The binder covers a mostly β-sheet surface on a SnoaL-like domain-containing protein from Sphingomonadaceae, where aromatic and aliphatic side chains lie among charged ones. It is an 82-residue helical minibinder. All structures and effects on binding are computed, not measured.

Target sequence: MKRSHLCLPVAGNNVAGKRGTRQGLRRVLAAGVSLMAALTISQTALAGTPAADANVKLVQTFLADVRVATFQHHDPKEIRSVSERYISGDYVQHSAGMEPGRDGYIDSMVKLAKGPEAGGPPMPPIEDLYWIADGDKVVWVSRIQLPGQDKPEFMFNMMRIQNGKIVEHWGK

Starting binder: MSAMEEFFEEMGLDEETKEVVRRILGRIFRALVDVAKGERTLSSEGLGEYIKENIDKFEEVADAYEEKPDEAFEFLKEFARR

A model of the two together, with the target as the first chain:
């Protein structure tokens, strides 16, 4: 069989795939990083009752511990240990771009935890602006500088707390 | 669909939870007015200065939230780009 120097058609760029990939990465980073915003600022909470204050502190402590495990220690076993300590096995995630359940959260954080030597991302700059407790819900608003964007974005995150555990999360 | 309702849908809120978030947004607007008055500090120095320089607008929008929540929410989105 003769080998010819045919110009084979170059596979066209899959615009939907590129856009979907970029959007998927942005959604995973935003969801994962929004849960880590507490390490930047913790003093502006709008809590009013001892129970509400305890729920805010629970979420803040979780976020601080999981960030250290992810971006300082790069340790998948520590990420799982921290996550299982604070997050219920019945955990429900409403944020787009994350796999469901507590294991989906853990898998997302492990992807972020590769460390710079393995090509893992640095933690994006994050500012915690406000903390609000409302019944069993904790809300925090933050501002994040995502890679590839020239302006920061606001994030609105809410968690439901039940029996001293995180049972549900919404985020945008 | 309004921008606020899009925000609720993107968050995956059911109807009961939408009411919780509506209440929380109102508390956020009041907190921003408190920043403008110097009664609360904001960790972002640049945002804090902008809010103080625009106190009349933040008060107007916070007062309007109960009556015209979609217009107030649109302002919040524009503010968030600062």
């Amino acid at each position: 069989m003769k080998r010819s120097h045919l110009c084979l058609p170059v596979a066209g760029n899959n615009v939907a795939g590129k856009r979907g990939t970029r959007q998927g990465l942005r959604r995973v980073l935003a969801a994962g990083v929004s849960l880590m915003a507490a390490l930047t600022i913790s003093q502006t909470a709008l809590a009013g009752t001892p129970a509400a204050d305890a729920n805010v502190k629970l979420v803040q402590t979780f976020l601080a511990d999981v960030r250290v495990a992810t971006f300082q220690h790069h340790d998948p076993k520590e990420i799982r240990s921290v996550s299982e300590r604070y997050i219920s096995g019945d955990y429900v995630q409403h944020s787009a771009g994350m796999e469901p359940g507590r294991d989906g959260y853990i898998d997302s954080m492990v992807k972020l935890a590769k460390g710079p030597e393995a090509g893992g991302p640095p933690m994006p700059p994050i500012e915690d602006l406000y903390w609000i407790a409302d019944g069993d819900k904790v809300v925090w608003v933050s501002r994040i500088q995502l890679p590839g964007q020239d302006k920061p974005e606001f994030m609105f995150n809410m968690m439901r707390i039940q029996n001293g555990k995180i049972v549900e999360h919404w985020g945008k | 669909m309004s921008a606020m309702e899009e925000f609720f849908e993107e968050m995956g809120l059911d109807e009961e939870t939408k009411e919780v978030v509506r209440r929380i947004l109102g508390r956020i607007f009041r907190a921003l007015v408190d920043v403008a008055k110097g009664e609360r500090t904001l960790s972002s120095e640049g945002l804090g200065e902008y809010i103080k320089e625009n106190i009349d607008k933040f008060e107007e929008v916070a007062d309007a939230y109960e009556e015209k929540p979609d217009e107030a929410f649109e302002f919040l989105k524009e503010f968030a780009r600062r």

Each variant is made from, and compared with, the parent sequence, meaning the best design so far. Edits are always in the binder and carry forward only where stated.

## Glutamate at 41

What does glutamate in place of Thr41, in a loop, do?

Result: The modelled interface deteriorates sharply. Threonine only grazes target Thr44, and glutamate finds no lasting partner. The binder shifts, and its Ser44 loses a hydrogen bond to target Arg143.

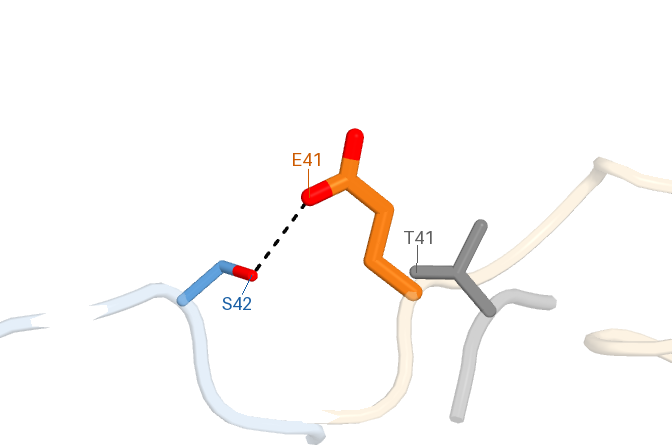
Glutamate (orange) in place of Thr41 (gray), with target Ser42 (blue). Here and below, any dashes link polar atoms that lie close in one sampled model; some don't hold up in repeat predictions, and the text doesn't count them.

## Leucine at 10

How does leucine in place of Glu10 fare in helix 1?

Result: The variant is a far poorer predicted binder. Glutamate lies against target Lys172 and forms a salt bridge with it. With leucine, the binder cannot be placed reliably, perhaps because that charge pair is gone.

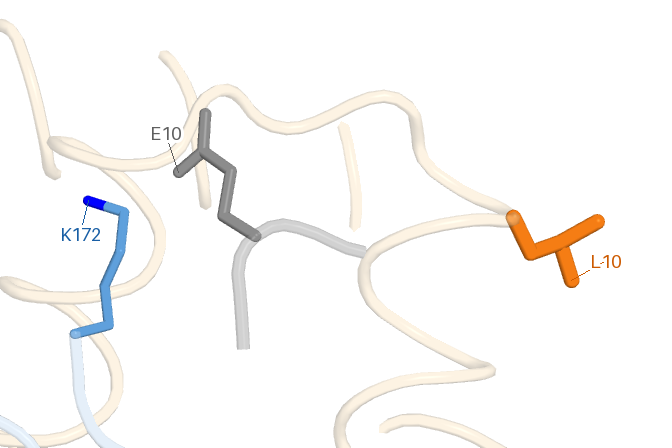
Leucine in place of Glu10, overlaid on the parent pose, with target Lys172.

## Lysine at 17

What follows from lysine in place of Thr17, in helix 2?

Result: This edit is expected to reduce affinity greatly. Threonine rests on target Trp170, whereas the variant has no clear binding arrangement. A long, charged side chain may fit poorly here.

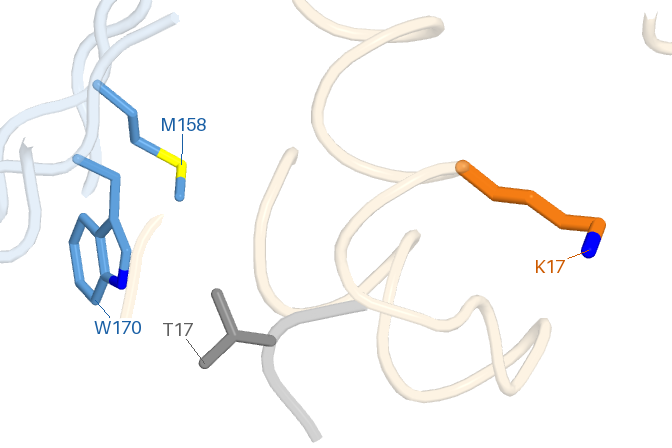
Lysine in place of Thr17, overlaid on the parent pose, with target Met158 and Trp170.

## Leucine at 7, valine at 32

What about leucine in place of Phe7 in helix 1, with valine in place of Leu32 in helix 2?

Result: A much weaker binder is expected. Phe7 contacts target Phe156 and Lys172, while Leu32 has no regular partner. The variant's placement is uncertain. Losing the aromatic ring is a plausible cause, but neither edit is tested alone.

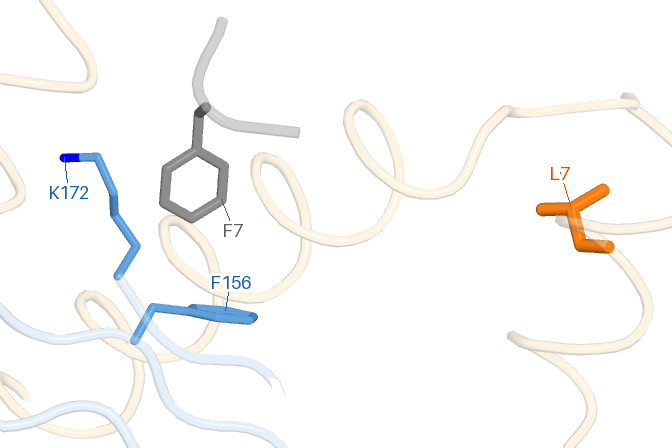
Leucine in place of Phe7, overlaid on the parent pose, with target Phe156 and Lys172.

## Isoleucine at 31

How does helix 2 take isoleucine in place of Ala31?

Result: The modelled interface improves, and the edit joins the parent sequence. Alanine reaches only target Tyr130, whereas isoleucine also reaches Leu46 and Ile132, probably covering this hydrophobic patch more fully. Elsewhere, binder Ser44 gains a hydrogen bond to target Glu127, and the backbone of binder Arg82 gains one to target Arg143.

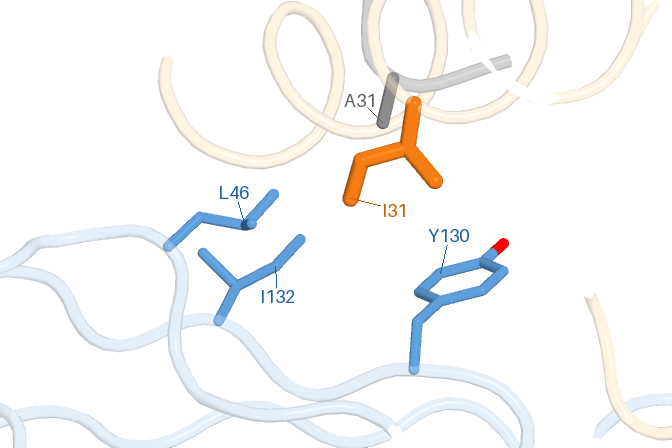
Isoleucine in place of Ala31, with target Leu46, Tyr130 and Ile132.

## Valine at 24, leucine at 80

What happens with valine in place of Ile24 in helix 2 and leucine in place of Ala80 in helix 4?

Result: This is a better predicted binder, and both edits carry forward. Valine keeps target Ile132 and Val139 but gives up Asp134 and Phe156. Where alanine touches only target Phe154, leucine adds Val141 and Phe156, and its backbone hydrogen-bonds to Arg143. Binder Met11 also gains a backbone hydrogen bond with target Gly171. Redistributing hydrophobic bulk may seat the helices better, though neither edit can be credited alone.

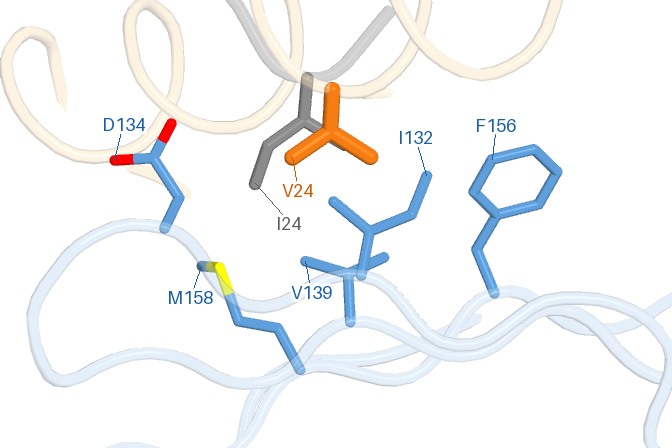
Valine in place of Ile24, with target Ile132, Asp134, Val139, Phe156 and Met158.

## Valines at 41 and 47

What comes of valine in place of both Thr41, in the loop, and Leu47, in helix 3?

Result: The pair is expected to reduce affinity substantially. In the parent sequence, Thr41 skims target Gln43 and Leu47 leans on target Arg143. Neither valine holds a contact, and at 47 valine may simply be too short.

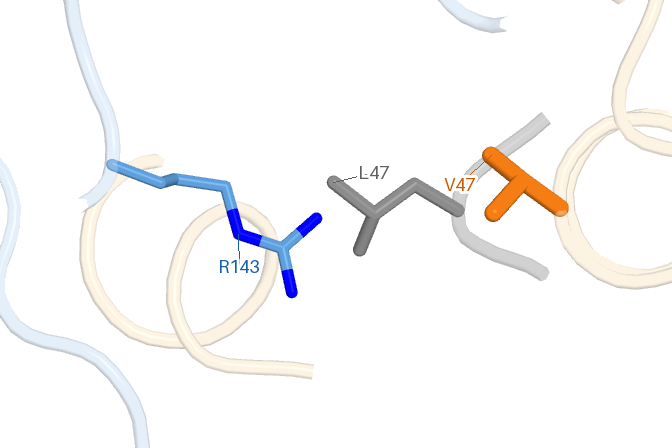
Valine in place of Leu47, with target Arg143.

## Methionine at 10

How does methionine in place of Glu10 compare?

Result: The modelled interface deteriorates severely. Methionine still lies against target Lys172, but the salt bridge disappears and the binder moves. Packing alone seems unable to replace the charge.

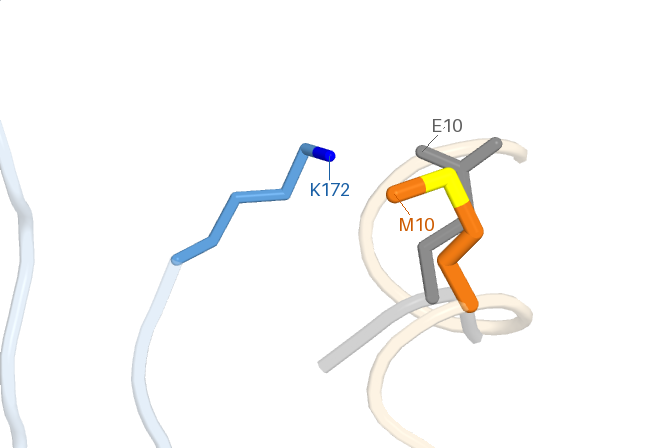
Methionine in place of Glu10, with target Lys172 and the parent overlaid on the new pose.

## Isoleucine at 13

What does isoleucine in place of Leu13, in the first loop, change?

Result: The variant is expected to be a weaker binder. Both isomers contact target Trp170, but neighbouring contacts rearrange. Binder Val21 and Val24 gain target Phe156, while binder Thr17 loses target Met158 and binder Val20 loses target Asp134 and Lys137. Branching nearer the backbone may nudge helix 2.

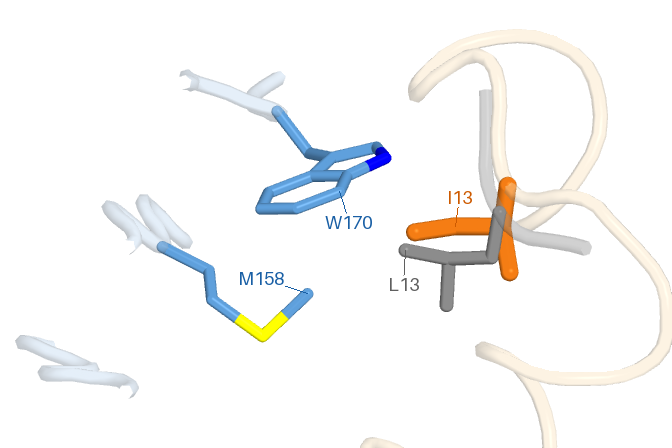
Isoleucine in place of Leu13, with target Met158 and Trp170.

## Tyrosine at 77

What should we expect from tyrosine in place of Lys77, in helix 4?

Result: It makes a poorer predicted binder. Tyrosine keeps lysine's contact with target Phe154 and adds target Leu6, but binder Met11 loses its backbone bond to target Gly171. A local gain may carry a distant cost.

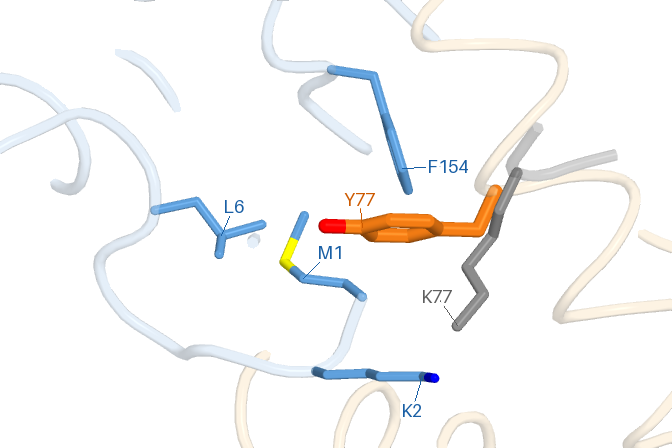
Tyrosine in place of Lys77, with target Met1, Lys2, Leu6 and Phe154.

## Glutamate at 44

How does glutamate in place of Ser44 fare in the loop before helix 3?

Result: The modelled interface deteriorates greatly. Serine only brushes target Glu127. Glutamate forms a salt bridge with target Arg143 but also presses its negative charge against Glu127, and repulsion may outweigh the gain. Binder Met11 again loses its backbone bond.

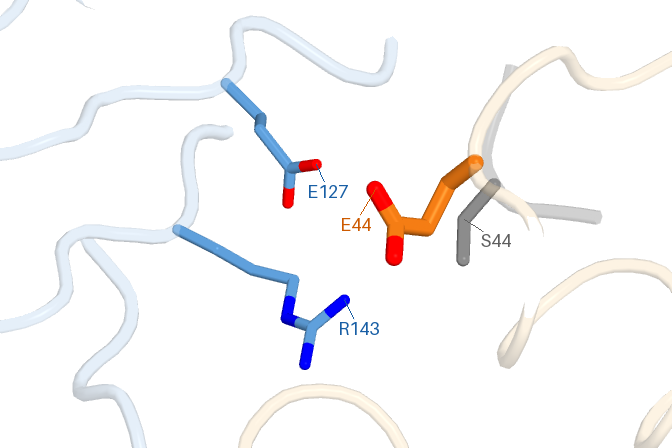
Glutamate in place of Ser44, with target Glu127 and Arg143.

## Histidine at 24

And histidine in place of Val24?

Result: This is expected to be a far weaker binder. Valine nestles against target Ile132 and Val139, whereas histidine yields no dependable pose. Its larger, polar ring probably suits these aliphatic neighbours poorly.

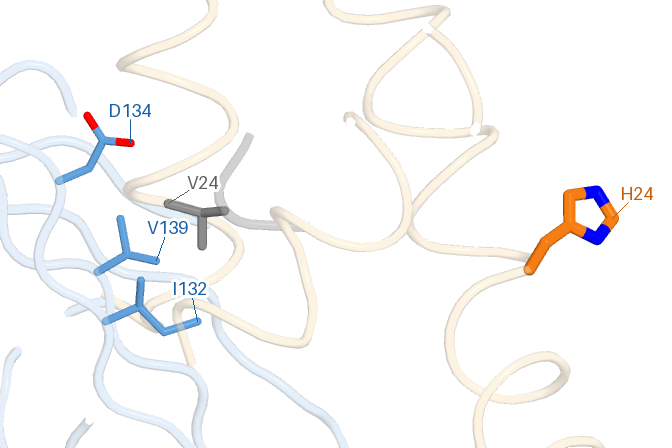
Histidine in place of Val24, overlaid on the parent pose, with target Ile132, Asp134 and Val139.

## Valine at 10

Where does valine in place of Glu10 lead?

Result: It is expected to reduce affinity. Valine touches target Lys172 without a salt bridge, and nearby binder Phe7 and Met11 lose contacts. Leucine, methionine and valine all lack glutamate's charge, which suggests that the charge helps position helix 1.

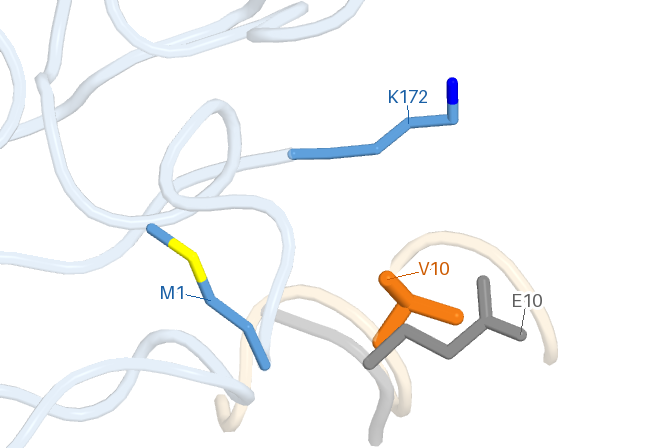
Valine in place of Glu10, with target Met1 and Lys172.

## Lysine at 23

What is the effect of lysine in place of Arg23, in helix 2?

Result: Predicted binding is essentially unchanged, and the parent sequence keeps arginine. Either residue forms a salt bridge with target Asp134, so either positive group appears to serve.

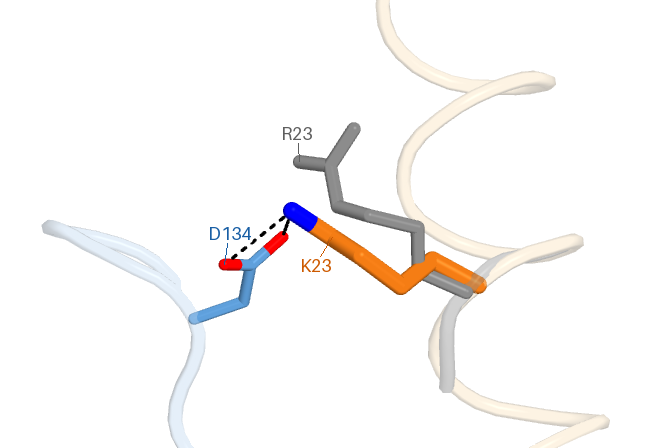
Lysine in place of Arg23, with target Asp134.

## Alanine at 24, phenylalanine at 77

What if alanine in place of Val24 accompanies phenylalanine in place of Lys77?

Result: The variant is a much poorer predicted binder. Local contacts do not explain this, since position 24 retains target Ile132 and Val139, and position 77 retains target Phe154. Losses elsewhere may matter: binder Leu80 parts from target Val141 and Arg143, and binder Met11 loses its backbone bond.

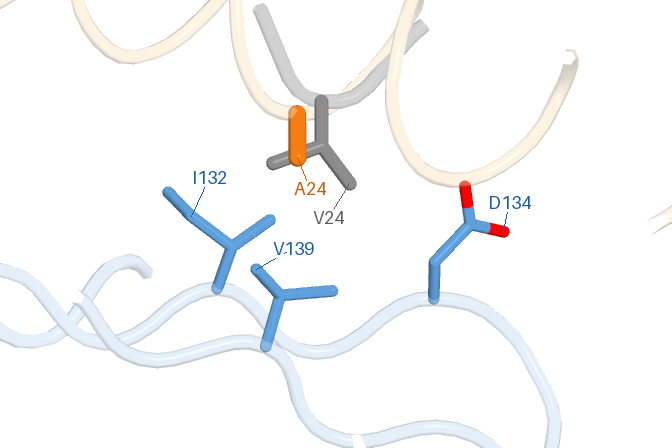
Alanine in place of Val24, with target Ile132, Asp134 and Val139.

## Leucine at 12, methionine at 77

How about leucine in place of Gly12, in the first loop, with methionine in place of Lys77?

Result: The modelled interface deteriorates. Leucine settles against target His94, which glycine hardly reaches, and methionine keeps target Phe154. Binder Glu16 gains a salt bridge to target Lys137, but binder Met11 loses its backbone bond and binder Leu25 leaves target Phe156. The loop may need glycine's flexibility, although either edit could be responsible.

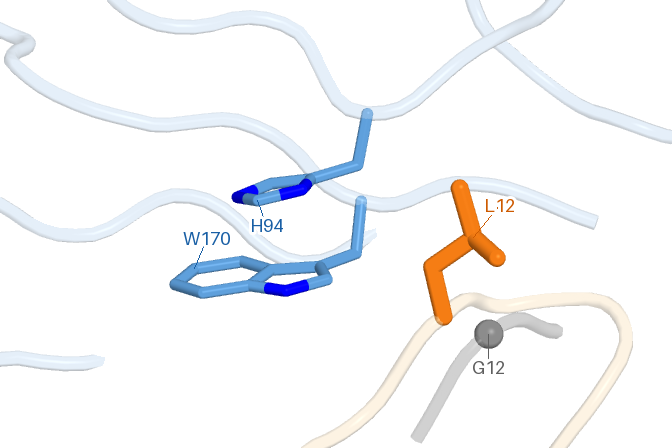
Leucine in place of Gly12, with target His94 and Trp170.

## Serine at 11

What does serine in place of Met11 do in helix 1?

Result: A large reduction in affinity is expected. Methionine lies among target Phe156, Trp170, Gly171 and Lys172. Serine sustains neither these contacts nor the backbone bond, and the binder shifts, suggesting that the long nonpolar side chain is an anchor.

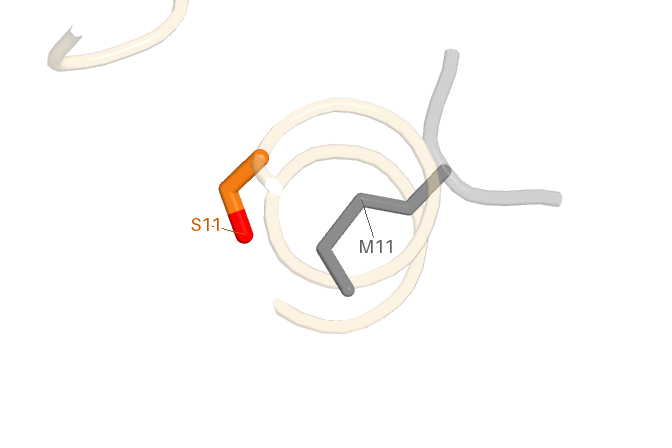
Serine in place of Met11, with the parent overlaid on the new pose.

## Histidine at 42

What follows from histidine in place of Leu42, in the loop after helix 2?

Result: The edit is expected to enhance affinity and is kept. Like leucine, histidine rests against target Tyr130, but it also hydrogen-bonds to it. A polar ring plausibly suits tyrosine, which offers both an aromatic face and a hydroxyl group.

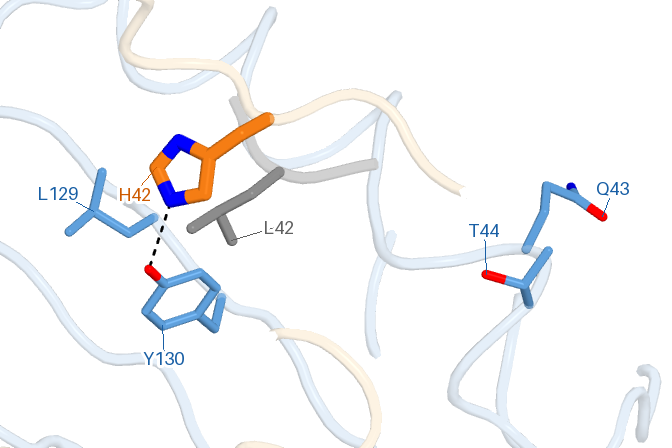
Histidine in place of Leu42, with target Gln43, Thr44, Leu129 and Tyr130.

## What does this target want?

The best design overall carries Val24, Ile31, His42 and Leu80, and is a far better predicted binder than the start, with a confidently modelled interface.

Final binder: MSAMEEFFEEMGLDEETKEVVRRVLGRIFRILVDVAKGERTHSSEGLGEYIKENIDKFEEVADAYEEKPDEAFEFLKEFLRR

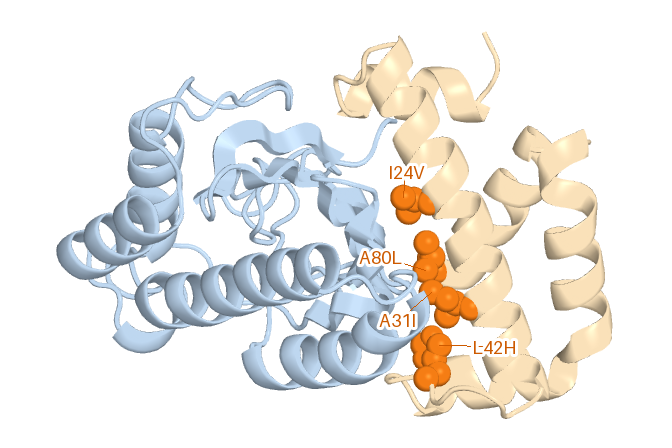
The final complex, with the target pale blue, the binder pale orange and the changed side chains as orange spheres.

The predictions favor a broad hydrophobic contact. Binder Phe7, Met11 and Leu13 supply large nonpolar side chains to the patch formed by target Phe154, Phe156 and Trp170, with compact Thr17 alongside. Binder Ile28 and Ile31 cover target Tyr130, where binder His42 adds a hydrogen bond. Valine at 24 and leucine at 80 are favored as a pair, the first meeting target Ile132 and Val139, the second target Val141 and Phe154.

Around this contact, they favor matched charges: glutamate at 10 for target Lys172, and arginine or lysine at 23 for target Asp134. They argue against nonpolar replacements at 10, serine at 11, isoleucine at 13, lysine at 17, histidine at 24, and glutamate at 41 or 44. No variant replacing Lys77 improves predicted binding. Several poorer predicted binders also lose the backbone bond between binder Met11 and target Gly171, so a new contact is best weighed against what it disturbs elsewhere.